Side-chain substitutions in a minibinder for a bacterial DUF72 protein

The target was a bacterial DUF72 domain-containing protein.

Target sequence: MKGHRYLTHVKRLAEPEQPLQQSREAAAGLGGKLAVVLWQTPRSLHKDMARLQNFAHALAAWPEVRHALEFRHVSWFDDEVAVCLCTHRIANCWSDAADWPLWNAVTTDLVYLRLHGHARTYASAYDDGELGDWAGKVRDLQAQGRDAHVYFDNTAAGAALHNALRLKEMLG

Starting minibinder: MKKNKSKVIVVATLPFEKGNKKITITFIIIGDEIFAIVRRENSDGVWTVEEVEGIKSAEEALKFADEALQ

In silico complex, binder last:
Amino acid sequence: MKGHRYLTHVKRLAEPEQPLQQSREAAAGLGGKLAVVLWQTPRSLHKDMARLQNFAHALAAWPEVRHALEFRHVSWFDDEVAVCLCTHRIANCWSDAADWPLWNAVTTDLVYLRLHGHARTYASAYDDGELGDWAGKVRDLQAQGRDAHVYFDNTAAGAALHNALRLKEMLG
Amino acid sequence: MKKNKSKVIVVATLPFEKGNKKITITFIIIGDEIFAIVRRENSDGVWTVEEVEGIKSAEEALKFADEALQ
């Protein structure tokens, strides 16, 4: 499930308490089916530790699910951010896209992977070579004792489902 | 005795539009099992959510997705 866009895109992680409670209430109807909530920051949001720390603290009010953050600007890709995510048990989202760089920091026992389409975000299919590379990364995470959630949203021409099924086949 | 391995979940979300209806199918692949969550938005903007079980293979999942496009 993706978190509330109002909080990430309008408030830019500021003033999280009310929008977060609204997201929690909306999710309550899903019962035990919800495992991880993804919070995707806009590309225009650059590193701001005060906002991140406030947001991470507020997520403690919703402990019944795991949380992941997807940053889409390179300014976030440093040790200070990784330490904050580790401290609050927030998973870093490994994001493969054409429009922003991958940040492969591991911050929890869970890694959240979003495969948006390597050549063209949301559009391009992954070929067997690319999927094989990702399967290798997932196997390395498994060898470290970590869970991996792999999400395909390269939806053009049904590529997401084909790619998901192929990756699962490669993983065995 | 072998321990349980770390869990890998693979997910694909497929949006479909047919006329004024929006349908989103989320396929969740865990081990040998495939689940689908079907979300339908009606003309009033109200979503309904249904879980589909018993998808036994990649071929069945692809067929299910193709039929939803019809």

Nothing here was measured; all structures and effects on binding are predictions.

The first candidate changed binder isoleucine 9 to phenylalanine, valine 11 to alanine, alanine 58 to isoleucine and alanine 65 to leucine. Ile9 and Val11 had hydrogen-bonded through their backbones to the target's strand at Ala148, Val150 and Phe152. The variant was predicted to bind less strongly than the incumbent, the best design so far. Strand pairing survived, but the binder shifted, perhaps because the bulkier Ile58 pressed on the target helix at Leu161, His162 and Leu165.

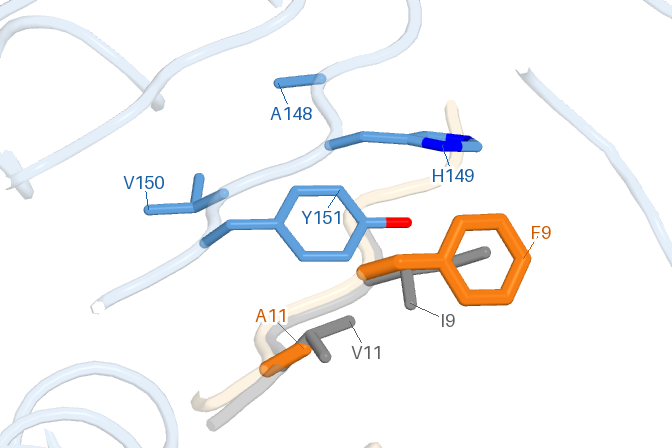
Isoleucine 9 to phenylalanine and valine 11 to alanine beside target His149 and Tyr151, with old side chains gray, new ones orange and target residues blue. Dashes in these pictures mark polar contacts in a single prediction; the discussion ignores those that don't recur across predictions.

Next came valine 8 to threonine, proline 15 to leucine, alanine 61 to arginine and alanine 65 to glycine. Val8 had rested against target Val138 and Gln142, and Pro15 against Thr155. In the model, the set greatly impaired binding. Thr8 hydrogen-bonded to Gln142 but lost the packing, and Leu15 only grazed Thr155; one polar bond was probably poor compensation.

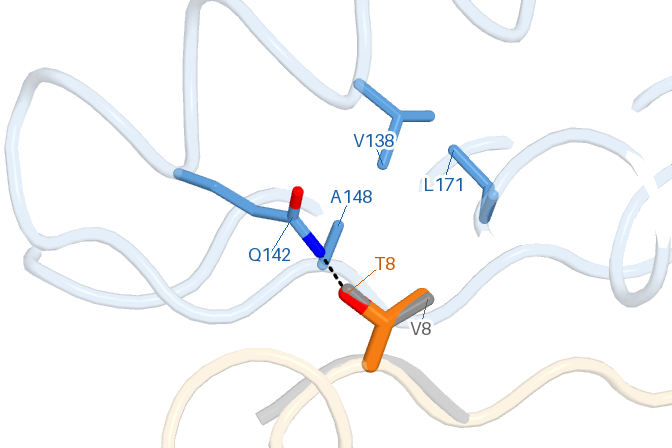
Valine 8 to threonine near target Val138 and Gln142.

Another candidate combined threonine 13 to isoleucine, phenylalanine 27 to isoleucine, isoleucine 29 to lysine and leucine 62 to valine. Phe27, Ile29 and Leu62 had together covered target Leu161, Ala164 and Leu165. The prediction was sharply reduced binding. No reliable complex emerged, plausibly because this nonpolar helix face now met smaller side chains and a charge.

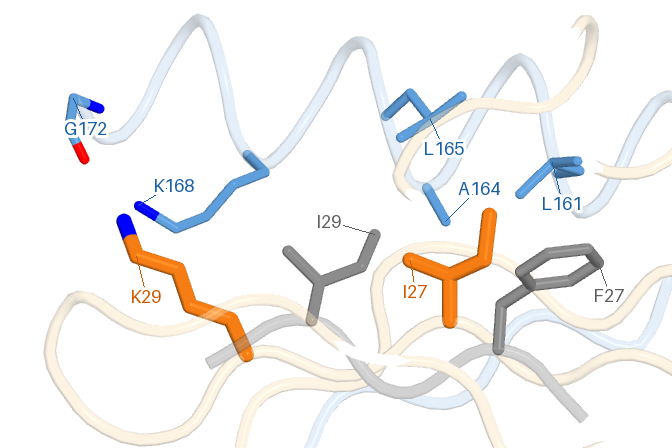
Isoleucine 29 to lysine and phenylalanine 27 to isoleucine, overlaid on the incumbent's pose near target Leu161, Leu165 and Lys168.

Valine 8 to serine, valine 10 to phenylalanine, valine 11 to proline and leucine 14 to phenylalanine all fell in the binder's first strand. Val10 had touched target Phe152, Ala164 and Leu167. The computed result was much poorer binding, with no dependable placement. Proline lacks an amide hydrogen, so Pro11 may have broken the strand pairing.

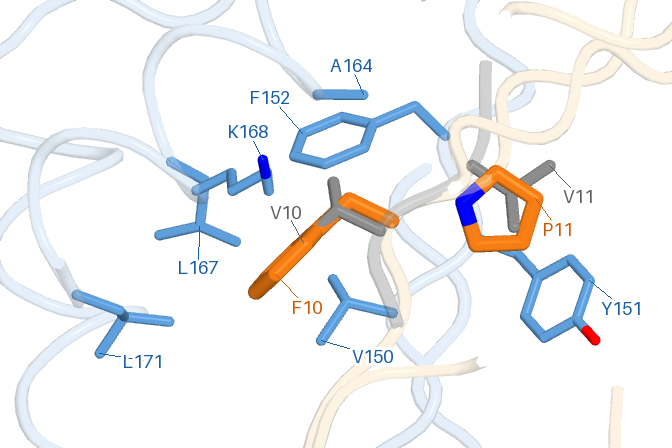
Valine 10 to phenylalanine and valine 11 to proline near target Val150, Tyr151 and Phe152.

Valine 8 to tryptophan was tried with isoleucine 29 to arginine, glutamate 51 to lysine and alanine 61 to valine. Glu51 had formed a salt bridge with target Lys33. The substitutions greatly reduced predicted affinity and left the binder's position uncertain. Trp8 may have been too large, and the new positive charges could have been repelled by target Lys168 and Lys33.

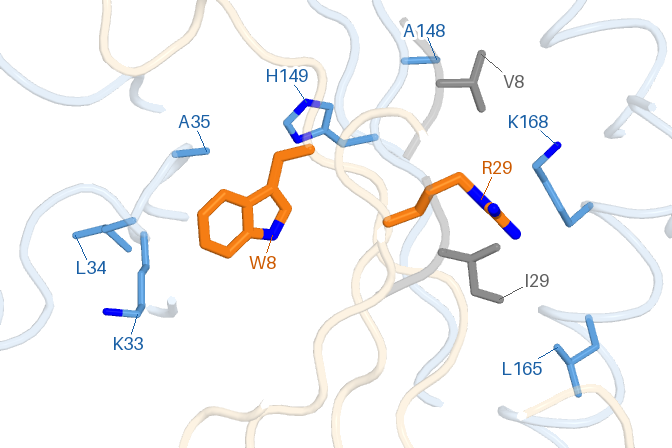
Valine 8 to tryptophan and isoleucine 29 to arginine, superimposed on the incumbent's pose near target Ala148, Leu165 and Lys168.

The next candidate carried serine 6 to proline, valine 10 to leucine, glutamate 51 to arginine and leucine 62 to glutamate. Ser6 had hydrogen-bonded to target Gln142, Gly145 and Arg146. The variant was expected to bind about as strongly, and the incumbent stayed. Pro6 nestled against the same residues, and Leu10 reached target Val150 and Lys168. The salt bridge vanished and Glu62 kept only target Leu165, so gains and losses may have cancelled.

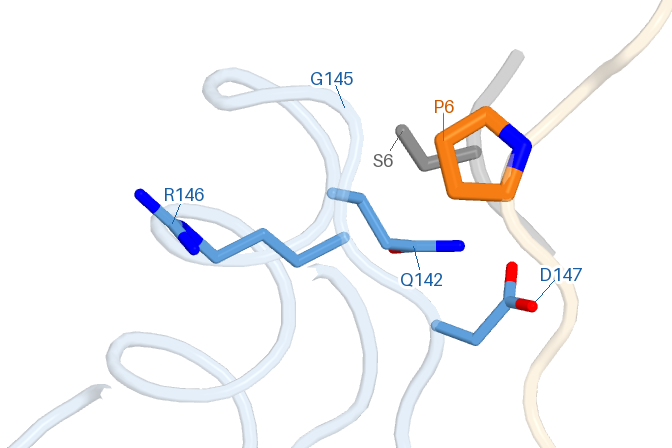
Serine 6 to proline beside target Gln142, Gly145 and Arg146.

Isoleucine 9 to serine, leucine 14 to tyrosine, phenylalanine 27 to serine and isoleucine 34 to leucine followed. Ile9 had lain against target His149, and Leu14 and Phe27 against Leu161. The combination severely impaired modelled binding and gave no trustworthy arrangement. The serines probably stripped nonpolar surface from both the interface and the binder's own sheet.

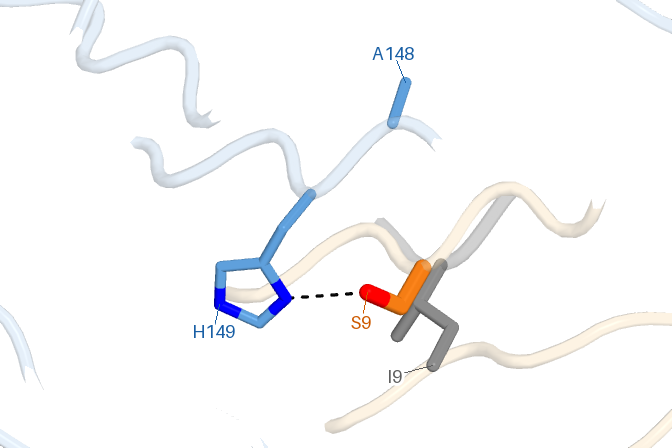
Isoleucine 9 to serine near target Ala148 and His149.

Alanine 12 to phenylalanine came with leucine 14 to serine, glutamate 51 to leucine and alanine 65 to tyrosine. Ala12 had sat against target Ala160 and Leu161. The forecast was far weaker binding. Phe12 kept those neighbours and Tyr65 reached target Ala157 and Gly158, but the binder moved and Pro15 left target Thr155, suggesting that the rings crowded the site.

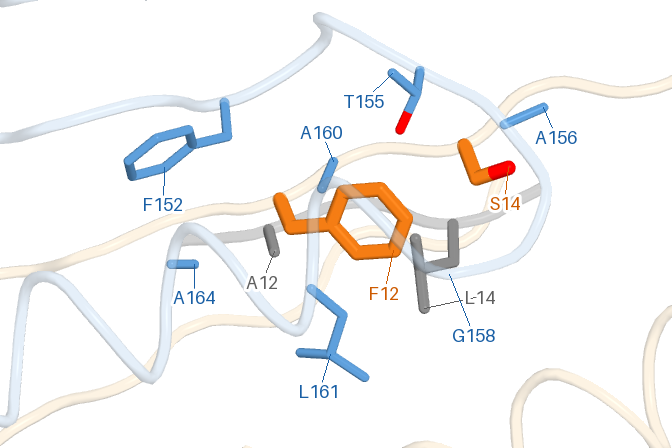
Alanine 12 to phenylalanine and leucine 14 to serine near target Gly158, Ala160 and Leu161.

A further candidate made isoleucine 9 to arginine, proline 15 to threonine, phenylalanine 27 to leucine and glutamate 51 to phenylalanine. The old residues had met target His149, Thr155, Leu161 and Lys33, respectively. Much poorer binding was predicted. Without a credible complex, the cause could not be traced.

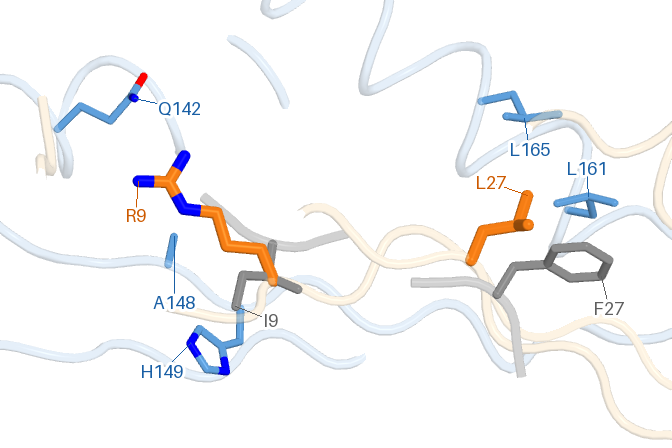
Isoleucine 9 to arginine and phenylalanine 27 to leucine, placed on the incumbent's pose near target His149 and Leu161.

Serine 6 to proline and valine 10 to leucine returned, now with isoleucine 9 to valine and alanine 65 to leucine. Ala65 had only brushed target Leu161. The substitutions enhanced predicted affinity, and this candidate became the incumbent. Pro6 and Leu10 packed much as in their earlier appearance, Val9 preserved the strand pairing, and Leu65 settled on Leu161. Added nonpolar contact, this time with Leu62 and Glu51 intact, may explain the gain.

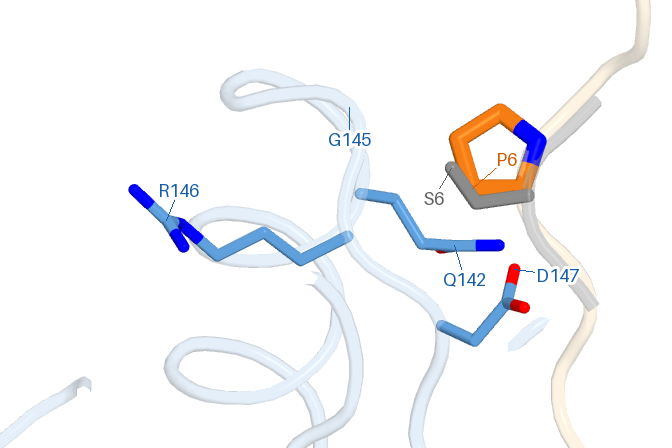
Serine 6 to proline against target Gln142, Gly145 and Arg146.

The new incumbent received alanine 12 to valine, leucine 14 to phenylalanine, glutamate 51 to glutamine and leucine 65 to tyrosine. Leu14 had been touching target Gly158 and Ala160. The variant was computed to bind less strongly. Val12 reached target Phe152, but Thr13 lost its backbone bond to that residue and Tyr65 had no lasting contact. Extra bulk may have pried the strand's end away.

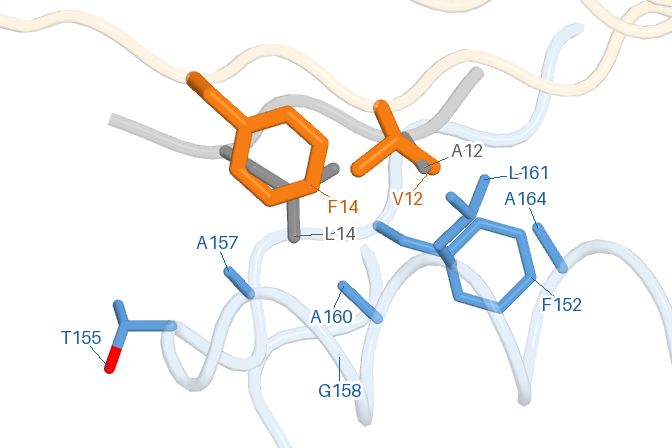
Alanine 12 to valine and leucine 14 to phenylalanine near target Phe152, Ala160 and Leu161.

Valine 11 to glutamate was combined with glycine 31 to leucine, phenylalanine 35 to tryptophan and glutamate 53 to glutamine. Of these, only Val11 had made firm contact, including packing against target Tyr151. The set made little difference to predicted binding and was not kept. Glu11 retained its pairing and packing and added hydrogen bonds to target Met1 and His149, while Trp35 met Lys33. Loss of the Glu51 salt bridge may have offset these additions.

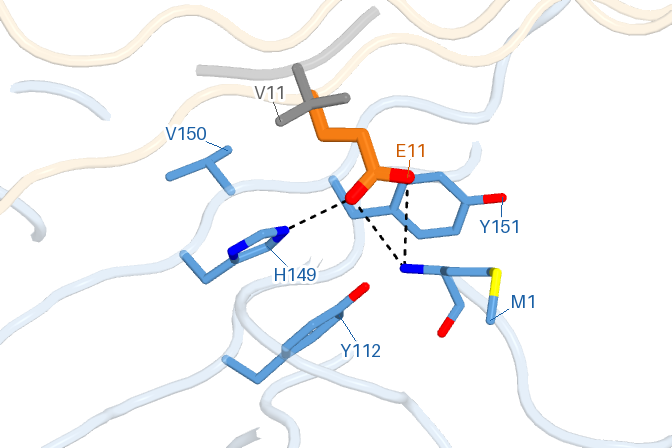
Valine 11 to glutamate near target Met1, His149 and Tyr151.

Then came proline 6 to asparagine, lysine 7 to glutamine, alanine 12 to leucine and leucine 65 to isoleucine. Lys7 had bonded through its backbone to target Asp147 and Ala148. The model indicated reduced binding. Gln7 kept those bonds, but the binder shifted, Asn6 held only target Gln142, and Leu10 left Ala164 and Leu167. Leu12 may have acted as a wedge.

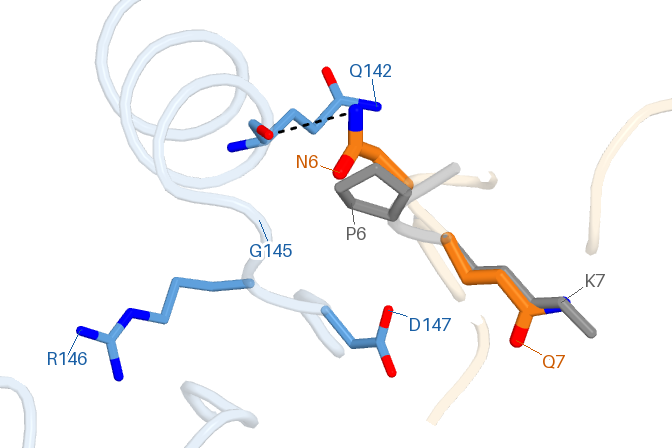
Proline 6 to asparagine and lysine 7 to glutamine near target Gln142, Arg146 and Asp147.

Alanine 12 to tyrosine, threonine 13 to tyrosine and isoleucine 34 to tyrosine accompanied glutamate 51 to aspartate. Thr13 had paired with target Phe152, and Ile34 had skimmed Leu165. The predicted outcome was far poorer binding. Each tyrosine found new contacts and Asp51 kept the salt bridge, yet Leu10 and Leu14 lost packing on the target, again suggesting crowding around position 12.

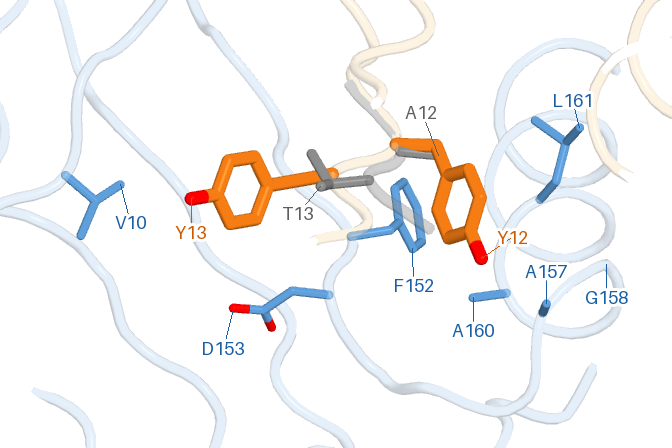
Alanine 12 to tyrosine and threonine 13 to tyrosine near target Phe152, Asp153 and Leu161.

Leucine 14 to alanine was tried with glutamate 41 to methionine, glutamate 53 to valine and alanine 58 to glycine. Ala58 had touched target Leu165, while neither glutamate had a stable partner. The substitutions enhanced computed affinity and were carried forward. None of the new residues made firm contact, and the Glu51 salt bridge disappeared, but Thr13, Ile28 and Ile37 now met target Tyr151, Tyr6 and Leu7, respectively. Smaller side chains may have let the sheet settle, though the contacts do not establish a cause.

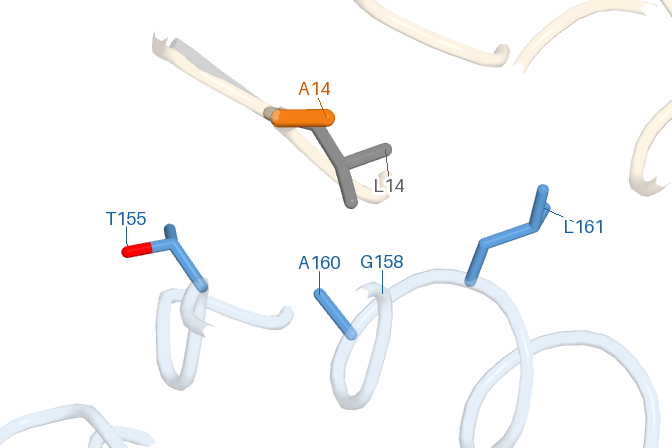
Leucine 14 to alanine near target Gly158, Ala160 and Leu161.

That incumbent was given lysine 7 to arginine, alanine 12 to leucine, glutamate 33 to tyrosine and arginine 39 to isoleucine. Glu33 and Arg39 had lightly touched target Met1 and Leu30. The variant was predicted to bind less strongly. Ile39 packed against Leu30, but Leu10 lost target Ala164 and Ala61 lost Leu161, consistent with Leu12 holding the binder off the helix.

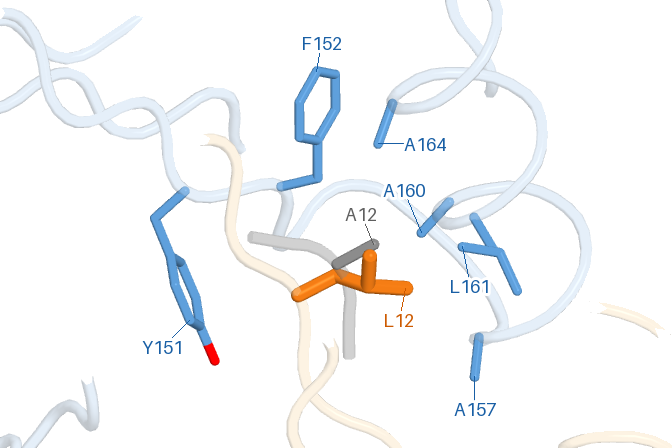
Alanine 12 to leucine near target Phe152, Ala160 and Leu161.

The best design was therefore the one that introduced Ala14, Met41, Val53 and Gly58 while retaining Pro6, Val9, Leu10 and Leu65. It gave a confidently modelled interface and was predicted to bind far better than the start.

Final sequence: MKKNKPKVVLVATAPFEKGNKKITITFIIIGDEIFAIVRRMNSDGVWTVEEVVGIKSGEEALKFLDEALQ

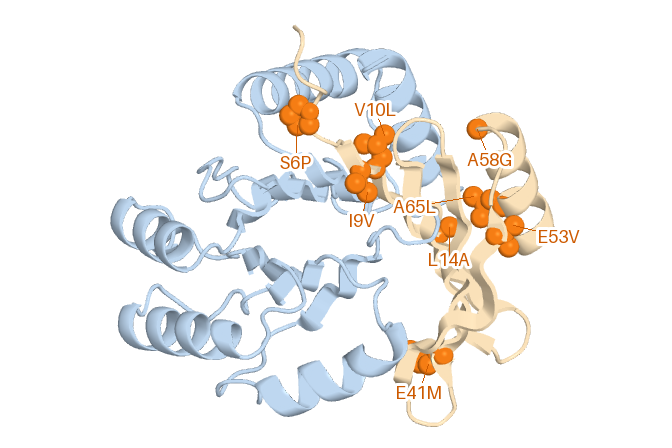
The whole final complex, with the target pale blue, the binder pale orange and side chains that differ from the start as orange spheres.

For this target, the predictions favored a binder strand paired through positions 7, 9 and 11 with the target's Asp147 to Phe152. They favored proline at 6 against the target's loop, valine at 8 and 9, and leucine at 10. Position 11 tolerated glutamate as well as valine. Nonpolar Phe27, Ile29, Leu62 and Leu65 covered the target helix around Leu161 and Leu165, and Pro15 rested on target Thr155.

The most consistent preference was for alanine at 12, since every candidate that enlarged it fared worse; small residues at 14 and 58 also suited the best design. The predictions argued against proline in the paired strand, positive charge at 29 and loss of the ring at 27, whereas the salt bridge to target Lys33 appeared dispensable. Because substitutions always came in groups, each of these preferences remains an inference.